The target was a DUF2203 domain-containing protein from an Acidobacteriota bacterium. Its site combined a helical face, bearing both acidic and hydrophobic side chains, with neighbouring strands and loops that exposed their backbone to a partner.

Target sequence: MAICEESQLDPESTKVRTFTLTEAQGLLGKVRALTEEAVKRTDKLSVDMQGLSQTDPAHVSAAKEFDEVIMAWTDKLRAMGLEVKGLWLVDFDNGEGYYCWKYPESTILHYHSYDEGFAGRIKIT

The starting design, a 78-residue minibinder: MSKKEKKKKKAKVEAVIEIEYKLNSYKLSEEEKEKLFEELEELLEKLGLDSKFVRGKISLMGYMKFFYQVNKLYRELQ

Predicted complex (target, then binder):
């Protein structure tokens, strides 16, 4: 992951959490809210950093918070059993593949197999 | 921007998103990662985005700025 790579499973947790479409849609409200908050904050921090030297204390502080916001967002989604595949792309494992949501999509519209990525997404309906 | 030009730009943006997906989805050798980073650099250049790769390797966190920029462009193209 471009944000943070955890290559190990907790030895005490060997199950991958899985979701039906109904369960994924039920969580989406929370997922969207968390993602919108992170997007708004990172967008503002990006603007704040424009025109500042990378050594400016204001830039250093904003860059640190930018990274922290993304890591916090990632950690929250992973705590819900979700996989983060990029900014702002979230996969819900259904045991056979992934229901795929990417901000700012209004609902979960796409699915792809474990062996396919973002480019291989097909519409659910 | 013409409809044709927008479609070509969107395809490049989606190619970057696919690279990001692969980097976050698979355990890749250093050689495989390097190939994807070379492709990323080429795509960023074609998109007119900051593609500056500092001498030597940078971490995946160092690539976050580039993926963020592309994601912002993706949102504008929707």
């Amino acid at each position: 992951m471009a944000i943070c790579e955890e290559s190990q499973l907790d030895p005490e947790s060997t199950k991958v959490r899985t979701f039906t479409l109904t369960e994924a849609q039920g969580l989406l409200g929370k997922v969207r809210a968390l993602t919108e908050e992170a997007v708004k904050r990172t967008d503002k921090l990006s603007v704040d950093m424009q025109g500042l030297s990378q050594t400016d204390p204001a830039h250093v502080s904003a860059a640190k918070e930018f990274d922290e916001v993304i890591m916090a967002w990632t950690d929250k989604l992973r705590a819900m059993g979700l996989e983060v595949k990029g900014l702002w792309l979230v996969d819900f494992d259904n045991g056979e593949g992934y229901y795929c949501w990417k901000y700012p999509e209004s609902t979960i519209l796409h699915y792809h197999s474990y062996d396919e990525g973002f480019a291989g997404r097909i519409k659910i309906t | 921007m013409s409809k044709k030009e927008k479609k070509k730009k969107k395809a490049k943006v989606e190619a970057v998103i696919e690279i990001e997906y692969k980097l976050n989805s698979y355990k890749l050798s250093e050689e495989e990662k390097e190939k994807l980073f070379e492709e990323l650099e080429e795509l960023l250049e074609k998109l007119g985005l900051d593609s500056k790769f500092v001498r030597g390797k940078i971490s995946l966190m160092g690539y976050m700025k580039f993926f963020y920029q592309v994601n912002k462009l993706y949102r504008e193209l929707q």

The binder's first helix lay against target K85 to L87 and the loop around F118, while its third helix reached target D43, D67 and I70. Every structure and every verdict on binding here came from computation, not measurement.

## Variant 1: N71->A

The edit N71->A, in the binder's third helix, was predicted to improve binding. Asparagine had hydrogen-bonded to target W88 and the backbone of L87; alanine kept only the packing against L87. Nearby, binder Y74 and R75 gained contact with target P104, and Y74 formed a hydrogen bond to target E105. The smaller side chain may have let the helix settle more favorably. This variant became the current lead.

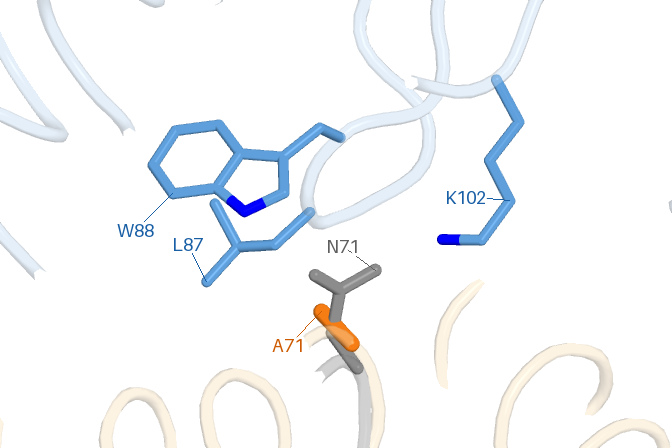
N71->A beside target L87, W88 and K102, with the old side chain in gray, the new one in orange and target residues in blue. Only one of the repeated predictions is pictured each time, with dashes for its possible hydrogen bonds; the discussion ignores those that don't recur across predictions.

## Variant 2: K6->R and M64->N

Together, K6->R and M64->N were favored by the calculation. Position 6, in the first helix, made no lasting contact with either side chain. In the third helix, methionine had rested against target D67 and I70; asparagine kept the I70 contact and hydrogen-bonded to D67. An amide plausibly suited that carboxylate better, although neither edit was tested alone. Both were carried into the current lead.

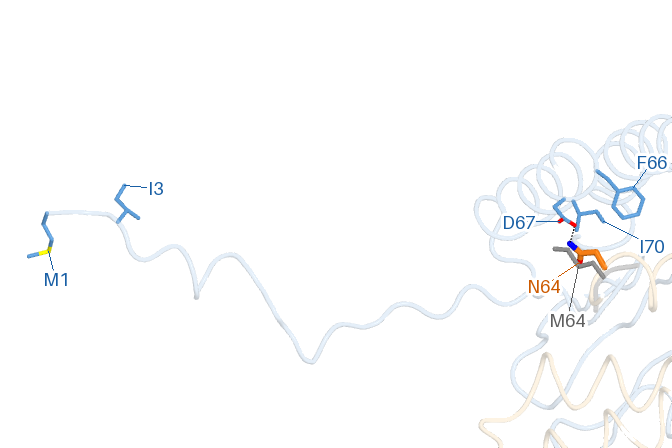
M64->N with target M1, I3, F66, D67 and I70.

## Variant 3: M61->S and F67->A

Combining M61->S and F67->A in the third helix made the design less likely to bind, by the model. Serine turned a glancing contact with target D67 into a hydrogen bond, and alanine packed against target L87, which phenylalanine had only grazed. Farther along, however, binder Y74 lost its bond to target E105 and binder Q78 left target P104. Those losses may have outweighed the local gains, and the pair was dropped.

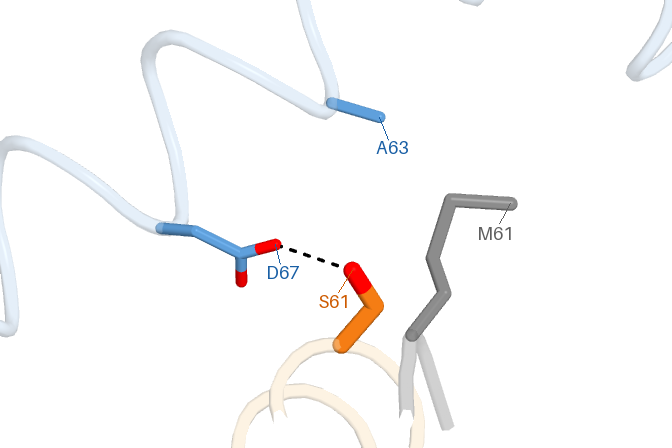
M61->S with target A63 and D67.

## Variant 4: F67->A

On its own, F67->A was strongly disfavored by the calculation. Alanine again met target L87, and binder Y74 again exchanged its bond to target E105 for contact with F118. Since phenylalanine had scarcely reached the target, its bulk may have served to support the binder's fold or to position the third helix. The current lead kept F67.

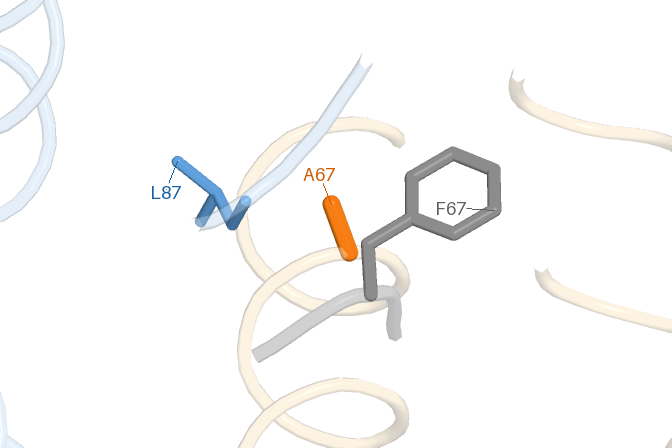
F67->A beside target L87.

## Variant 5: Q78->V

At the binder's C-terminus, Q78->V was predicted to impair binding. Both side chains lay against target P104, but with valine the hydrogen bond from binder Y74 to target E105 disappeared, while binder K65 gained contact with target F66. A branched residue just beyond the helix may have disturbed the fit against this target loop. Glutamine stayed.

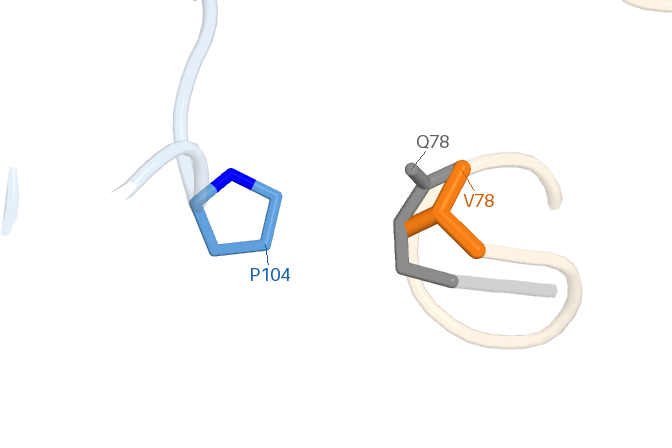
Q78->V beside target P104.

## Variant 6: M61->S

Taken alone, M61->S left the design about as likely to bind, by the model, and was not adopted. Serine, like methionine, only brushed target D67, and no other contacts changed. This pointed to F67->A as the liability in variant 3, although the contacts did not establish why that pair had fared less badly than F67->A alone.

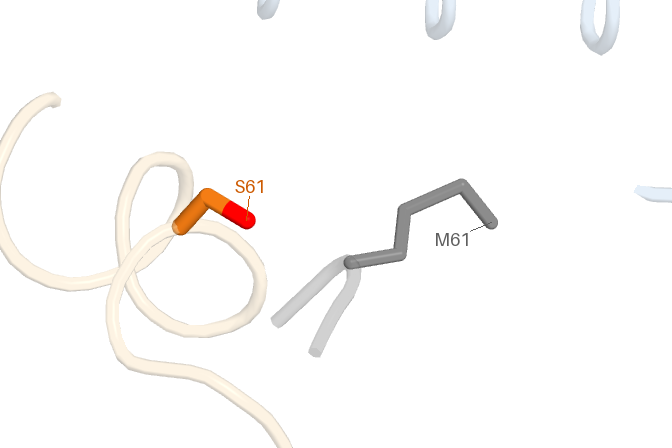
M61->S, with the old binder laid onto the new pose and no target residue close enough to draw.

## Variant 7: G56->S

The calculation was essentially indifferent to G56->S, in a binder loop. Neither glycine nor serine held a steady contact with the target, and the only gain was packing between binder M61 and target D67. The loop appeared to tolerate a small side chain without profiting from it. The current lead was unchanged.

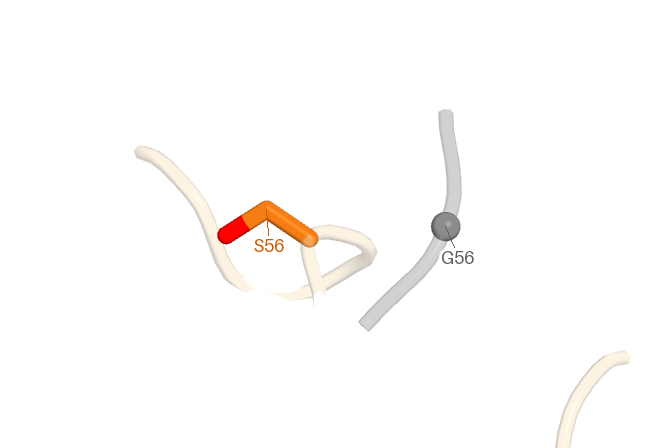
G56->S, with no target residue near enough to be shown.

## Variant 8: E20->L and Y74->H

The pair E20->L and Y74->H was disfavored by the calculation. In the first helix, glutamate had packed against target G86 and hydrogen-bonded to the L87 backbone; leucine, whose side chain cannot form such a bond, did neither. Histidine bonded to target K102 but gave up tyrosine's contacts with P104 and E105. The pose shifted, and despite some new contacts, binder Y21 lost its bond to target K85. Either edit could have been responsible, and neither was kept.

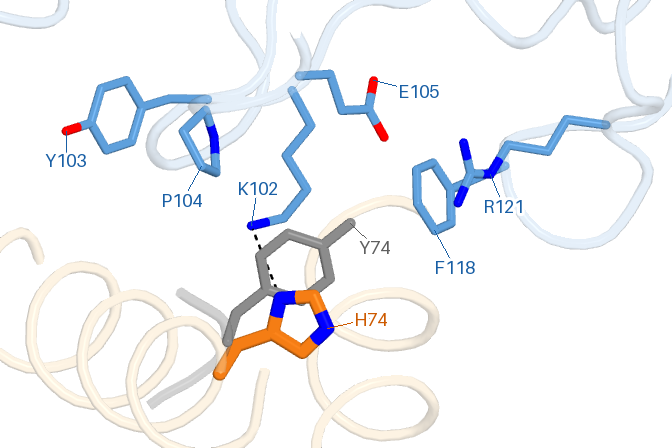
Y74->H with target K102, Y103, P104, E105, F118 and R121.

## Variant 9: E20->T and S25->Q

With E20->T and S25->Q in the first helix, the design was much less likely to bind, by the model. Glutamine packed against target K85, which serine had only skimmed, but binder N24 lost its hold on that same residue. Threonine, perhaps too short to span the gap, made none of glutamate's contacts with target G86 and L87. Losing the bonds to the target's backbone was a plausible cause, and both edits were discarded.

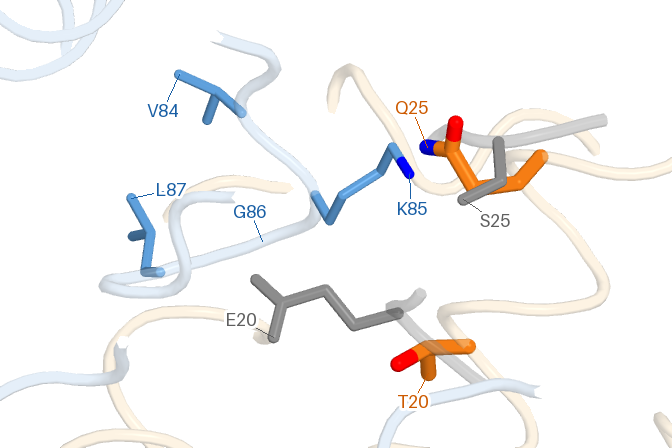
E20->T and S25->Q with target V84, K85, G86 and L87.

## Variant 10: R75->W

The third-helix edit R75->W was predicted to impair binding. Arginine had formed a salt bridge with target D43 while lying against Y103 and P104, linking the helical face to a loop. Tryptophan retained only P104, and binder Y74 and Q78 both lost contact with that proline. The large neutral ring could not replace the charge pairing and may have crowded its neighbours, so arginine remained.

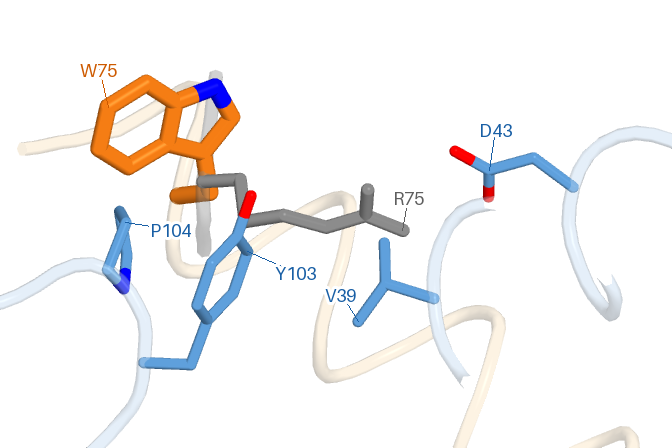
R75->W with target V39, D43, Y103 and P104.

## Variant 11: E14->G and A71->I

The calculation strongly disfavored E14->G combined with A71->I. In the current lead, E14 rested against target F118 and A71 against target L87. The variant could not be placed reliably on the target, so its contacts offered no explanation. Glycine might have loosened the first helix, or isoleucine might have been too bulky beside L87. Neither was carried forward.

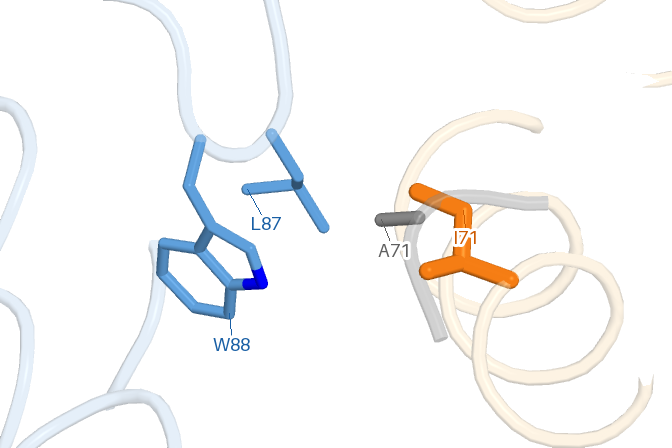
A71->I with target L87 and W88.

## Variant 12: E20->M and Y74->K

Introducing E20->M with Y74->K was predicted to impair binding severely, and the pair was set aside. No dependable arrangement of the complex emerged, leaving only the old contacts to reason from. Methionine lacked the carboxylate that suited the backbone of target L87, while lysine removed the ring that had lain against target K102 and P104 and may have been repelled by K102.

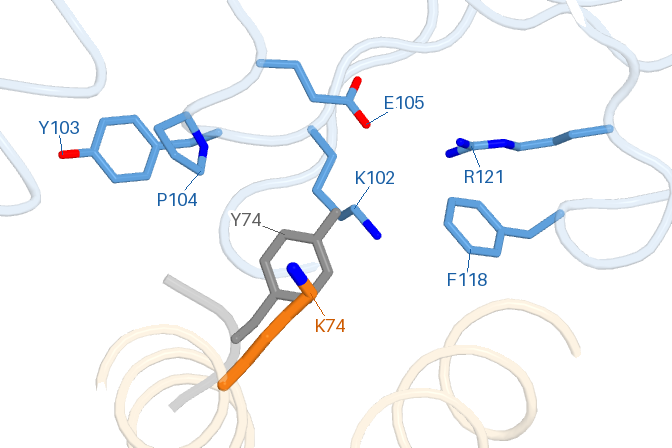
Y74->K with target K102, Y103, P104, E105, F118 and R121.

## Variant 13: M61->F and A71->N

Pairing M61->F with the reversion A71->N left the design less likely to bind, by the model. Phenylalanine packed against target A63, F66 and D67, and asparagine recovered its bond to the backbone of target L87 while touching W88. These added contacts did not explain the decline. It agreed with the earlier preference for alanine at binder position 71, though phenylalanine could also have contributed. The current lead stood.

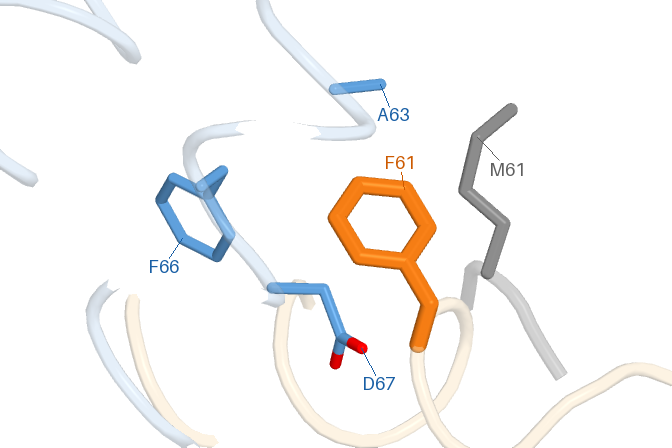
M61->F with target A63, F66 and D67.

## Variant 14: E20->Y

The single edit E20->Y was heavily disfavored by the calculation. Tyrosine merely grazed target K85, abandoning G86 and the L87 backbone. Along the same helix, binder Y21 lost its bond to target K85, N24 its packing there, and E14 its contact with target F118. Tested in isolation, this replacement suggested that glutamate helped hold the whole first helix in register. E20 was retained.

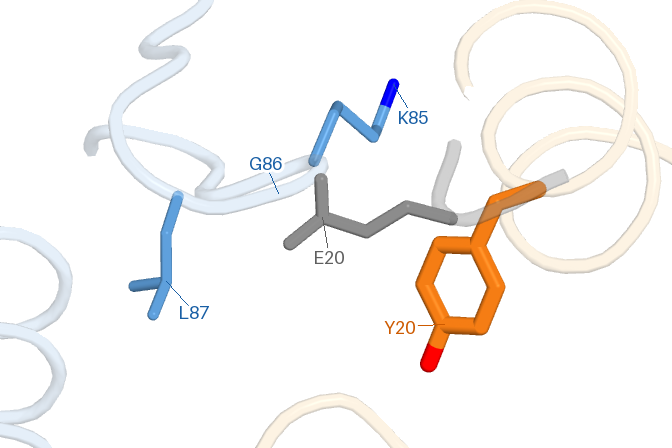
E20->Y with target K85, G86 and L87.

## Variant 15: N64->P

By the model, N64->P made the design less likely to bind. Proline preserved the packing against target I70 but lost the hydrogen bond to D67. Lacking a backbone amide hydrogen, it may also have strained the binder's third helix, and the two effects could not be separated. Asparagine stayed in place.

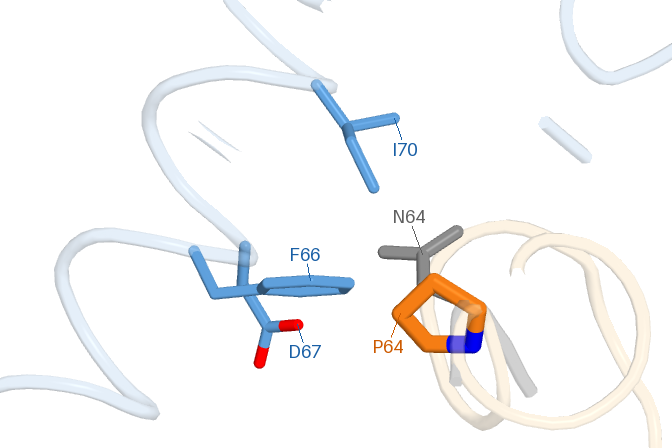
N64->P with target F66, D67 and I70.

## Variant 16: A71->R

The edit A71->R was predicted to impair binding greatly and was rejected. Arginine bonded to the backbone of target L87 and packed against L87 and L89. Meanwhile, binder Y21 lost contact with target L89, binder I17 with target K102, and binder E14 with target F118. The long side chain seemed to win its contacts by displacing the first helix.

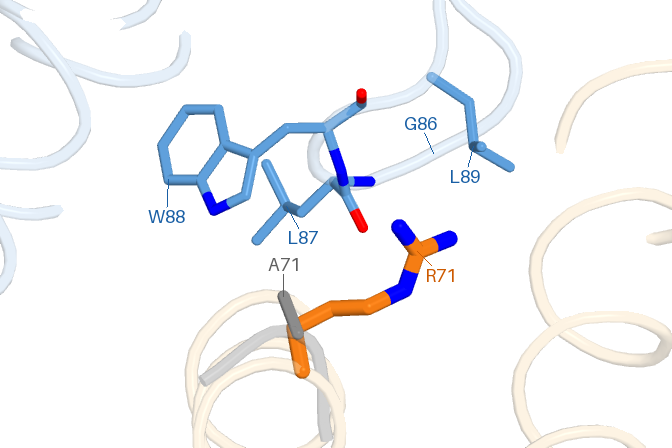
A71->R with target G86, L87, W88 and L89.

## The resulting design

The best design overall was variant 2, carrying K6->R, M64->N and N71->A. It was more likely to bind than the starting design, by the model, and its interface was predicted with confidence.

Final sequence: MSKKERKKKKAKVEAVIEIEYKLNSYKLSEEEKEKLFEELEELLEKLGLDSKFVRGKISLMGYNKFFYQVAKLYRELQ

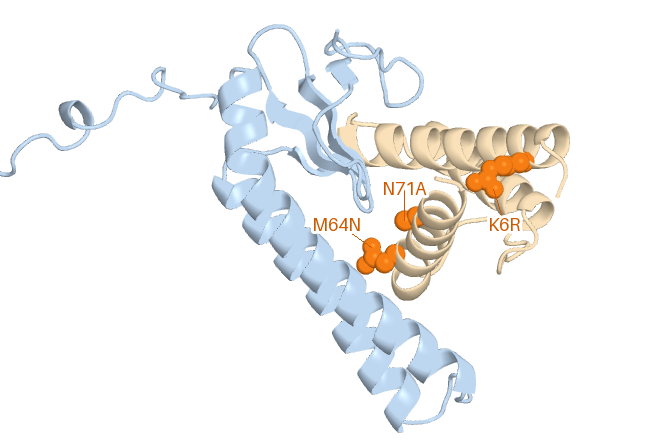
The whole final complex, with the target in pale blue, the binder in pale orange and side chains that differ from the start as orange spheres.

## What the target asked of a binder

On the binder's first helix, the predictions favored glutamate at position 20, able to accept a hydrogen bond from the backbone of target L87; every variant that replaced it fared worse. Binder E18 and N24 also bonded to target backbone, Y21 bonded to target K85, D91 and H112, and E14 and I17 covered target F118, although none of these was tested individually.

On the third helix, the calculation favored a small residue at 71 against target L87, and arginine at 75 opposite target D43. The preferred design also had asparagine at 64 to bond with target D67, tyrosine at 74 to span target K102, P104 and E105, and the unedited Y68 against the target's helical face. Binder F67 was worth keeping despite its slight contact, as was the terminal Q78, whereas positions 56 and 61 tolerated serine.

The predictions argued against bulk at 71, proline at 64, alanine at 67, and trading the charged side chains at 20 or 75 for aromatic ones. New local contacts generally did not pay when they came at the expense of the first helix's placement or the bond between binder Y74 and target E105.